# A nanobody against a putative viral tail protein

The target, a putative tail protein from a viral metagenome: MNFSKYINLLYKNLGRDFNGVDCFGLLYLIFREERNIVLPDYTELKYSKEWYKHQENHIINNINDSWIRVSKPYKTYDAIIFYNFGRVSSFIANHIGMYIGDNKFIHIMENTTSRVNNLDSYWVSKLYGTIRYKEVS

The starting nanobody (VHH): QVQLVESGGGLVQAGGSLRLSCAASGFTFDFYAMAWYRQAPGKEREWVAAIAPWEGIAKYADSVKGRFTISRDNAKNTVYLQMNSLKPEDTAVYYCYVIKTGEYWGQGTQVTVSA

This is the structural model for those sequences.
């Protein structure tokens, strides 16, 4: 599996295509393009920039029964959820990426482009949990 | 109707130990990170420890590292704080915490550490 076409995408709040994505938008795009699955868009949740400062755990609150919680070993397409570890008073899950094999994940952060990182001790220290999309037959 | 109920507080001499428990109900416990905060008289509430769900890593404030251990039992919907080598400065009301559709706090349990 080659994810090179998803690297260096521009960040766009609520972006869901190759013109720009946000953190969930990257998962949405990859699922649509590689798996022919249209994930729920979640744009109706109307989150703002820095929504995690508004004391609501939106990512976790909106995990529905289309996803299962998983532990290692991870599989390609597993969503990896992180929280803002440096925020001592806040444990809101505020970032999501996708496992792409070989202990690597693809993701995008605000004011950056999409990139691949190793799931190293730095990123593991921010790990909230991992979920897998259920196949619908 | 998120509900958090702390227990296990009490009076203990310095160097002693206590184990706090927080029974949680009204939400899917094993989806959420849980935390302990404390508030000493005349001070702001401060974070003590946190534990992420399922494969989550425990994290601690510098003042309690090596002395306190947070853990969780998802089958019992309970989070614990094992407090060892207690000091008088650990005297506070200890609160269980979760963030979901807002911040949720227990009513707290008093810990008093005498010299």
């Amino acid at each position: 599996m080659n994810f090179s076409k998803y690297i260096n995408l521009l960040y766009k709040n609520l972006g869901r295509d190759f013109n720009g994505v946000d953190c969930f938008g990257l998962l949405y795009l990859i699922f649509r393009e590689e798996r022919n699955i249209v994930l729920p868009d979640y744009t109706e949740l109307k989150y703002s920039k820095e929504w995690y400062k508004h004391q609501e755990n939106h990512i976790i609150n909106n995990i529905n029964d289309s996803w299962i919680r998983v532990s290692k070993p991870y599989k390609t397409y597993d969503a990896i959820i992180f929280y803002n570890f440096g925020r001592v008073s806040s444990f809101i899950a505020n970032h999501i990426g996708m496992y792409i094999g070989d202990n690597k994940f693809i993701h995008i952060m605000e004011n950056t482009t999409s990139r691949v990182n190793n799931l190293d001790s730095y990123w593991v220290s921010k790990l909230y949990g991992t979920i897998r999309y259920k196949e619908v037959s | 109707q998120v509900q958090l109920v702390e227990s296990g507080g009490g009076l203990v001499q310095a160097g002693g130990s206590l184990r706090l428990s927080c029974a949680a109900s009204g939400f899917t416990f094993d989806f959420y990170a849980m935390a302990w905060y404390r508030q000493a008289p005349g001070k702001e509430r401060e974070w003590v420890a946190a534990i992420a769900p399922w494969e989550g890593i425990a994290k601690y404030a510098d003042s309690v590292k090596g002395r306190f251990t947070i853990s969780r039992d998802n089958a019992k919907n309970t989070v614990y704080l094992q407090m060892n080598s207690l000091k008088p400065e650990d005297t506070a009301v200890y609160y269980c915490y979760v963030i979901k559709t807002g911040e949720y706090w227990g009513q707290g349990t008093q810990v008093t550490v005498s010299a």

The site spanned several stretches of the target. The nanobody's CDR1 lay against Ile60, Ile63, Arg69 and Tyr128, while CDR2 reached from Arg69–Tyr74 across Val124–Gly129 to Tyr83. CDR3 followed the Gln55–Asn57 loop, and the target's Phe91 rested against the nanobody's sheet. Numbering runs sequentially along each chain, not by an antibody scheme.

All structures and effects on binding were computed rather than measured. Each mutant was built on, and compared with, the best design so far, called the parent.

## The CDR2 tip and the CDR1 aromatics

W54Y with I57R was predicted to impair binding. Tyr54 kept the tryptophan's contacts with target Arg69 and Gly129 and added Val70 and Ser71, while Arg57 hydrogen-bonded to the backbone of Val124 and Ser125. However, the nanobody's Asp30 lost its salt bridge to Arg69, and Glu55 its hydrogen bond to Tyr74, which may have outweighed the gains.

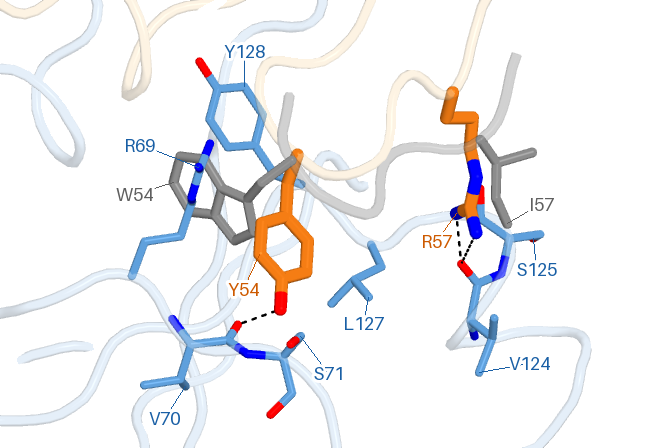
W54Y and I57R near target Arg69, Ser71, Val124 and Ser125, with old side chains gray, new ones orange and target residues blue. Each close-up shows one of several predicted models, with close polar atoms joined by dashes; the text counts only contacts that most of the models share.

Y32L with E103D gave what was expected to be a worse binder. Leu32 still lay against target Ile60 but could not supply the tyrosine's hydrogen bond to Asn61, and the shorter Asp103 scarcely reached Gln55, where glutamate had packed. Either loss could have mattered.

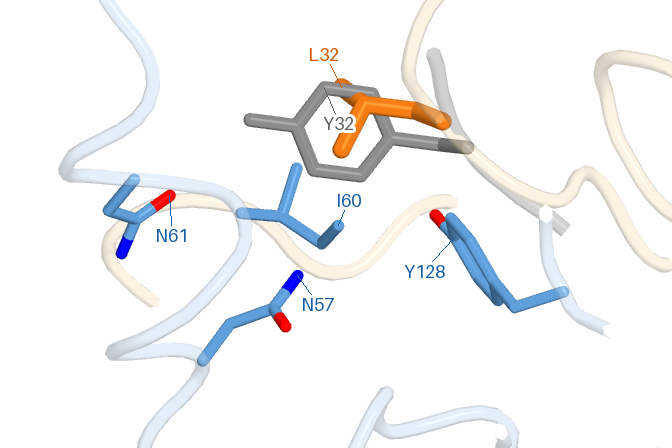
Y32L beside target Ile60 and Asn61.

The mutant with P53K and Y97I was predicted to be a far weaker hit than the parent. Pro53 had rested on target Tyr128, whereas Tyr97 had no consistent partner. The mutant could not be placed reliably, so contacts offered no explanation, although removing proline may have loosened CDR2.

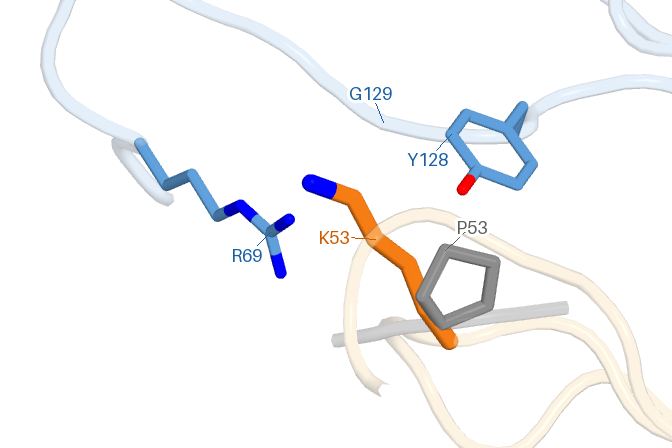
P53K near target Arg69, Tyr128 and Gly129.

Swapping in W54Y and E55H left a weaker predicted binder. Tyr54 covered much the same surface as tryptophan, but His55 found no lasting contact. Glutamate had packed against target Ser71 and hydrogen-bonded to Tyr74 and the Lys72 backbone, so its removal seemed the likelier cost.

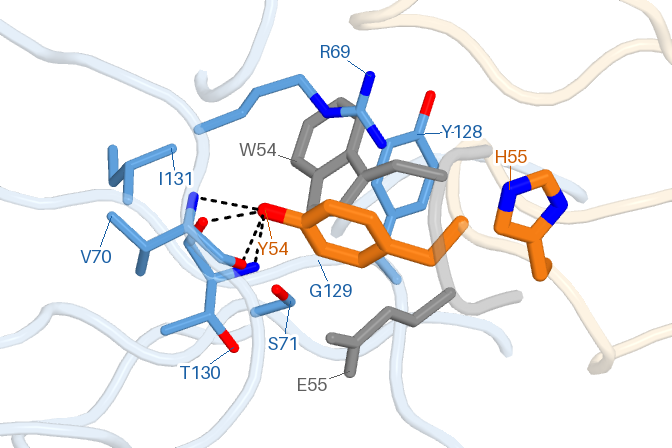
W54Y and E55H by target Arg69, Val70, Ser71 and Gly129.

Judged against the parent, the F31A, Y32N and E55R mutant had a far looser modelled hold, with no dependable pose. It removed the rings that had covered target Ile60 and Ile63 and put a positive charge near Lys72. Lost hydrophobic burial and repulsion were both plausible causes.

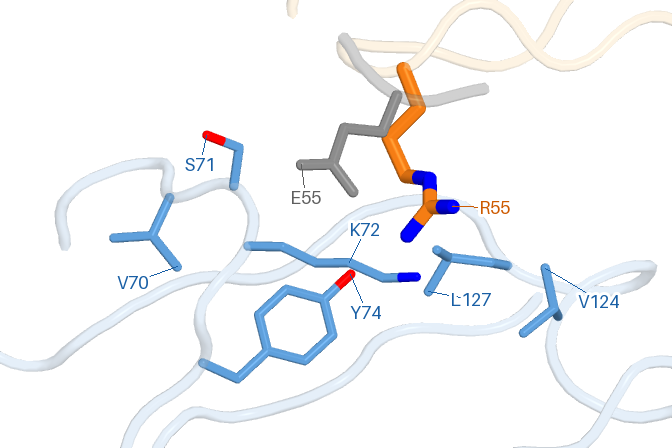
E55R, laid onto the parent's pose, near target Ser71, Lys72 and Tyr74.

## Around target Phe91 and Tyr128

A52Y with I99M was predicted to improve binding, and this mutant became the parent. Ala52 had touched only target Tyr83, whereas tyrosine contacted Tyr83, Phe91 and Tyr128 and hydrogen-bonded to the Ser90 backbone. Met99 kept isoleucine's contacts with Gln55, Asn57 and Ile92, and its longer, flexible chain also reached Phe91. Together they appeared to fill space around the target's aromatic rings. Meanwhile, the nanobody's Trp54 left Arg69 for Lys72, Tyr74 and Leu127, and Asp30 lost its salt bridge.

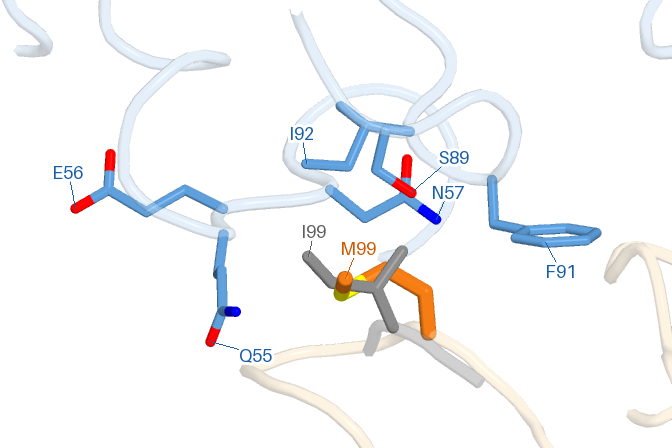
I99M among target Gln55, Asn57, Phe91 and Ile92.

P53L with E55D made what was computed to be a far worse binder. Pro53 had contacted target Tyr128 and Arg69, and Glu55 had reached Ser71 and the Lys72 backbone. A freer backbone and a shorter acid might have unsettled the turn, but there was no trustworthy pose to check this against.

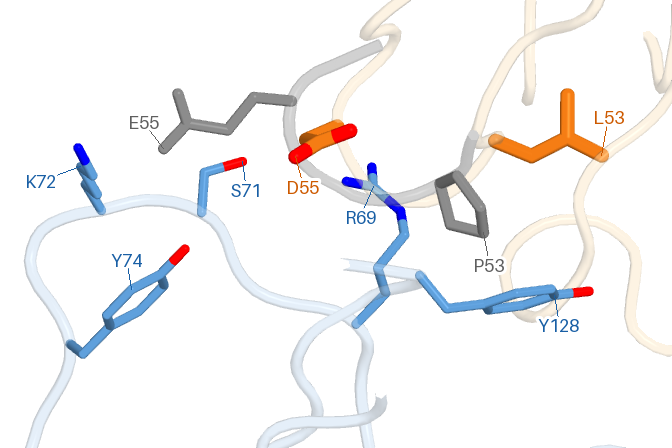
P53L and E55D, laid onto the parent's pose, near target Arg69, Lys72 and Tyr128.

The nanobody with P53Y and W54Y was a stronger predicted hit, and both replacements were carried forward. Tyr53 extended beyond proline's footprint to target Gly129 and Thr130, hydrogen-bonding to the latter's backbone. Tyr54 gave up tryptophan's contacts with Lys72 and Gly129 but kept Tyr74, Leu127 and the backbone bond to Tyr128. Proline was therefore replaceable, perhaps because this ring could lie along the target strand.

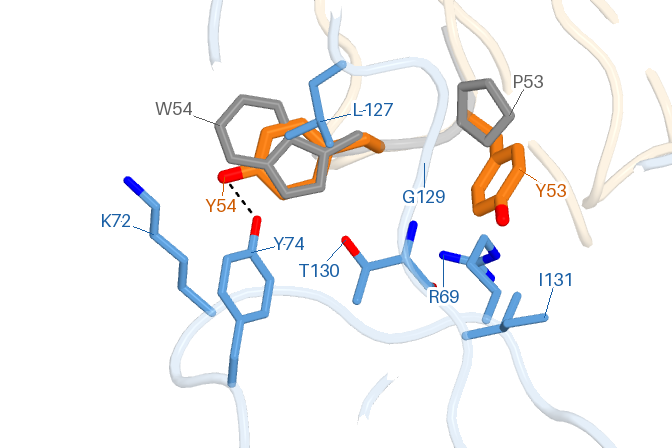
P53Y and W54Y by target Arg69, Tyr74, Leu127 and Thr130.

With Y53P, I57R and T101R swapped in, the nanobody ended up a stronger binder in the prediction and became the parent. Restoring proline reduced position 53's packing to target Tyr128. Where Ile57 had only grazed Leu127, however, arginine hydrogen-bonded to Tyr83 and the backbone of Val124, Ser125 and Leu127. Guanidinium is well suited to carbonyls exposed at the end of a helix.

Arg101 turned threonine's marginal contacts into packing against target Glu56 and Asn61, with a salt bridge to Glu56. The nanobody's Tyr54 also traded Tyr74 for packing against Val124 and Tyr128. No replacement could be credited alone, and since I57R had earlier appeared in a poorer mutant, its value may have depended on its neighbors.

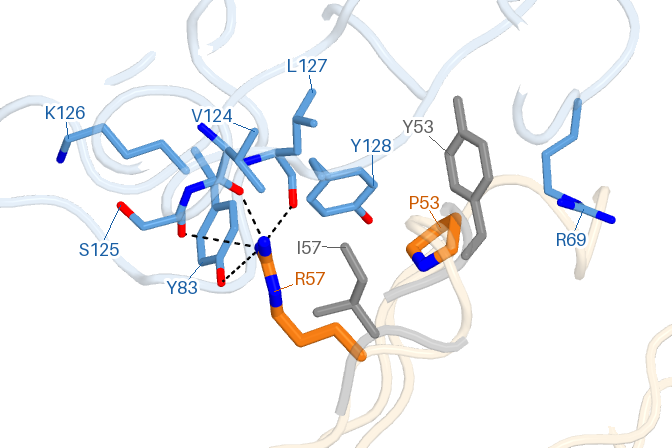
Y53P and I57R near target Tyr83, Val124, Ser125 and Tyr128.

Relative to this parent, the Y52M, P53N and K100E mutant's computed hold was far looser, and its placement was uncertain. It removed two rings that had met target Tyr128. Lys100 had bonded to Asn57 and Asn61 through its backbone, which glutamate could in principle also do, though an acid might be unwelcome near target Glu56.

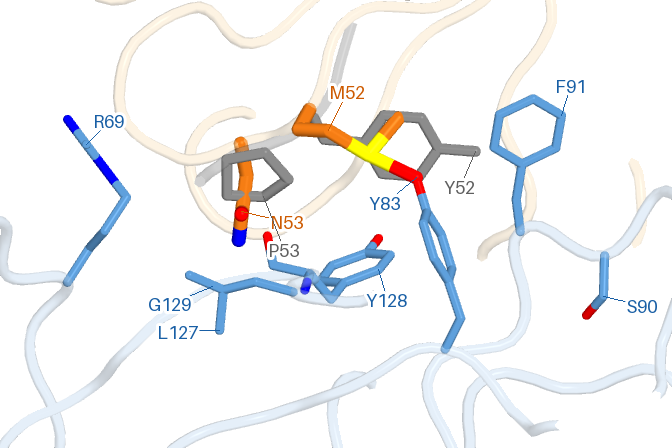
Y52M and P53N beside target Tyr83, Phe91 and Tyr128.

D30E, Y32H and Y52F together were expected to impair binding. Glu30 remained at the fringe of target Arg69, and His32 preserved the contacts with Ile60 and Asn61. Phe52 still met Tyr83, Phe91 and Tyr128 but lost the bond to the Ser90 backbone, suggesting that the tyrosine hydroxyl contributed something beyond the ring.

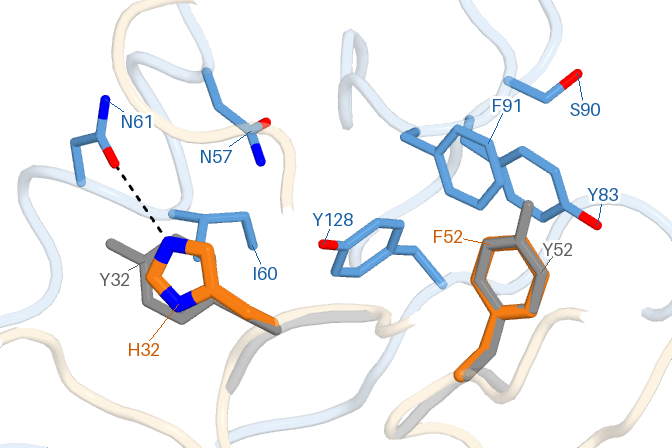
Y52F and Y32H with target Ile60, Asn61, Ser90 and Phe91.

## The sheet facing target Tyr83 and Phe91

E55M with K59E was modelled as a far worse binder. Glu55 had by then only brushed the target, and Met55 made no stable contact. Glu59 retained lysine's hydrogen bond to target Tyr83, while Tyr54 lost its packing against Tyr128. These modest differences hardly explained so large a drop, though the charge reversal at 59 was a reasonable suspect.

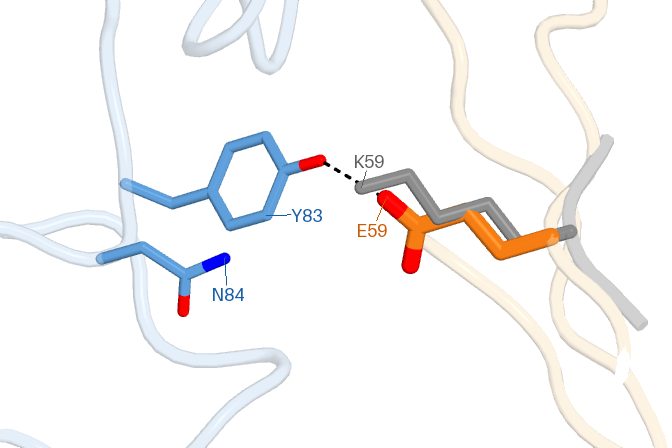
K59E beside target Tyr83 and Asn84.

The mutant carrying Y52L and M99I was computed to be a far weaker hit. Leu52 kept target Tyr83 and Tyr128 but lost Phe91 and the Ser90 bond. Ile99 also fell short of Phe91, as did the unchanged Ala35 and Tyr97. Much of the enclosure around that ring seemed to have opened.

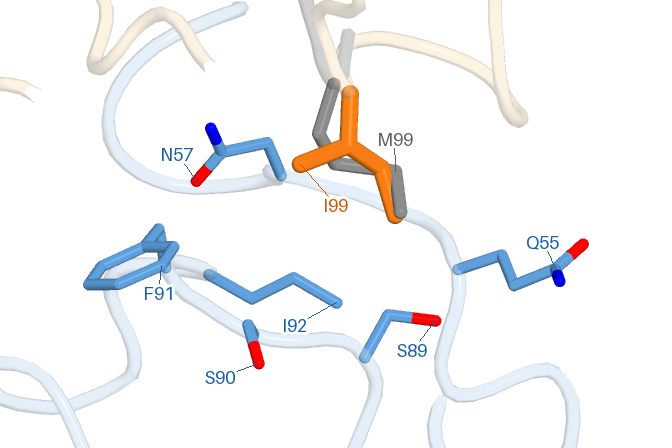
M99I near target Gln55, Phe91 and Ile92.

Introducing A35V and Y97V left the nanobody with weaker expected binding. Val35 touched target Phe91 as alanine had, but Val97 lost the contact that tyrosine made with it in this parent. Met99 also came away from Gln55. Extra bulk at 35 apparently could not substitute for the reach of a ring at 97.

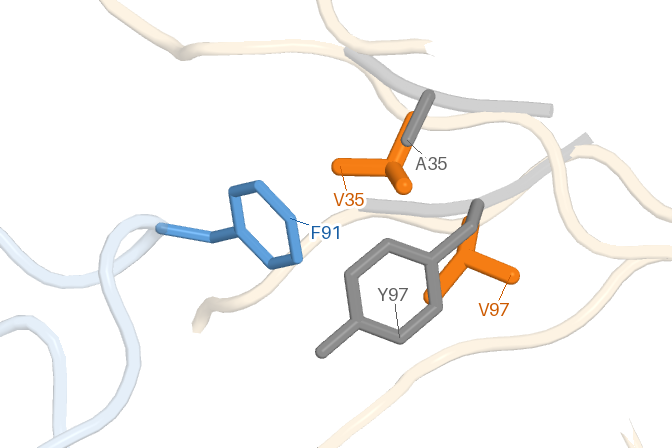
A35V and Y97V around target Phe91.

## CDR2 along target Val124–Tyr128

Against the parent, the Y54M and E55K mutant's predicted hold was neither firmer nor looser, and the parent was retained. Met54 lost tyrosine's packing against target Val124 and Tyr128 but kept Leu127 and the backbone bond to Tyr128. Lys55, like glutamate, merely skimmed the surface, which probably explained why reversing its charge was tolerated here.

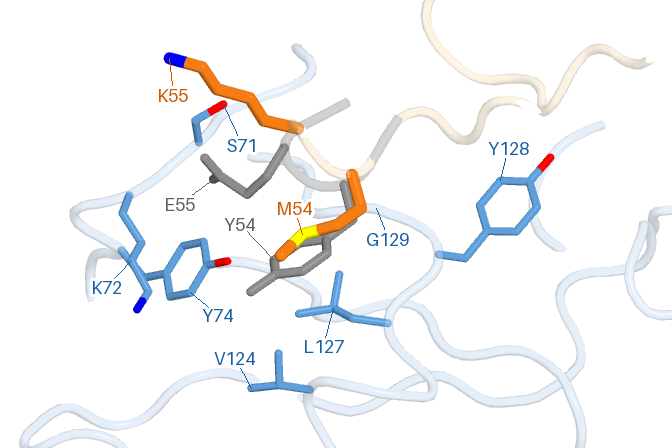
Y54M and E55K near target Ser71, Val124, Leu127 and Tyr128.

Y52F, Y54K and Y97V were predicted to impair binding severely. Phe52 lost the bond to target Ser90, and neither it nor Val97 reached Phe91. Lys54 only grazed Tyr128, forfeiting tyrosine's packing and backbone bond. A charged side chain seemed less suited to this hydrophobic patch than methionine, though the accompanying losses prevented assigning blame.

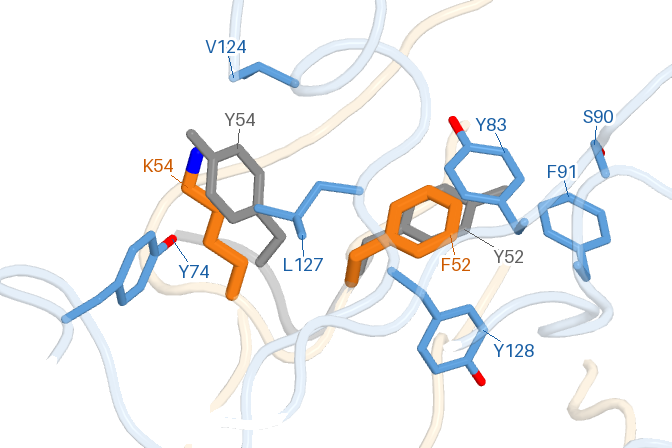
Y54K and Y52F by target Ser90, Phe91, Leu127 and Tyr128.

The double reversion Y52A and R57I yielded what was expected to be a far worse binder. Ala52 retained only target Tyr128, and Ile57 made glancing contacts in place of arginine's hydrogen bonds. New framework contacts with target Val88 and Ser89 evidently did not compensate, supporting the joint importance of Tyr52 and Arg57.

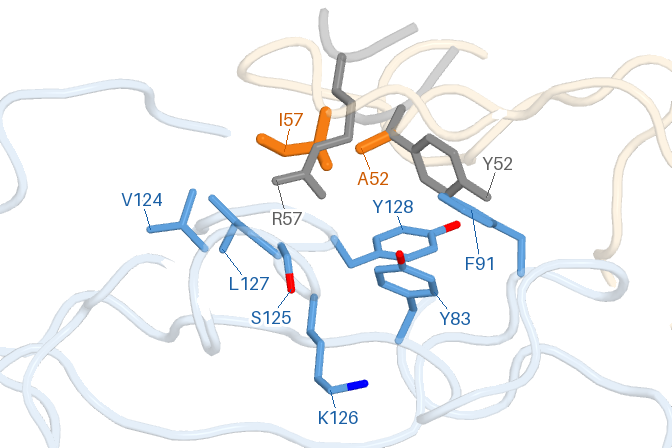
R57I and Y52A among target Tyr83, Phe91, Ser125 and Tyr128.

## The whole interface

The best design carried A52Y, W54Y, I57R, I99M and T101R. Its interface was confidently modelled, and it was predicted to bind far better than the starting nanobody.

Its sequence: QVQLVESGGGLVQAGGSLRLSCAASGFTFDFYAMAWYRQAPGKEREWVAAIYPYEGRAKYADSVKGRFTISRDNAKNTVYLQMNSLKPEDTAVYYCYVMKRGEYWGQGTQVTVSA

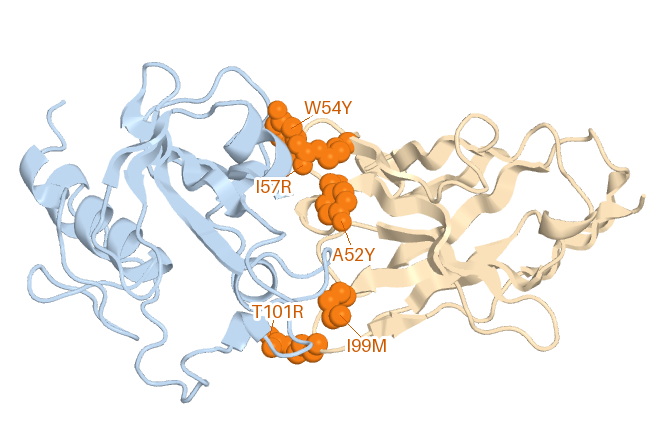
The final complex, with the target pale blue, the nanobody pale orange and side chains that differ from the start as orange spheres.

The predictions favored a binder that enclosed target Phe91, using tyrosine at 52 to span the aromatic cluster and bond to Ser90, a ring at 97 and a long hydrophobic chain at 99. Around that core, they favored arginine at 57 for the Val124–Leu127 backbone and at 101 for Glu56, although these gains came in combination. The nanobody's Phe31 and Tyr32 covered the target's isoleucines, and its CDR3 backbone paired with Gln55 and Asn57.

Position 53 accommodated proline or tyrosine, position 54 tyrosine or methionine, and position 55 appeared permissive once it lay at the rim. The predictions argued against shrinking the side chains around Phe91, dropping the hydroxyl at 52 or stripping the CDR1 rings and, more tentatively, against lysine at 54 or acids at 59 and 100.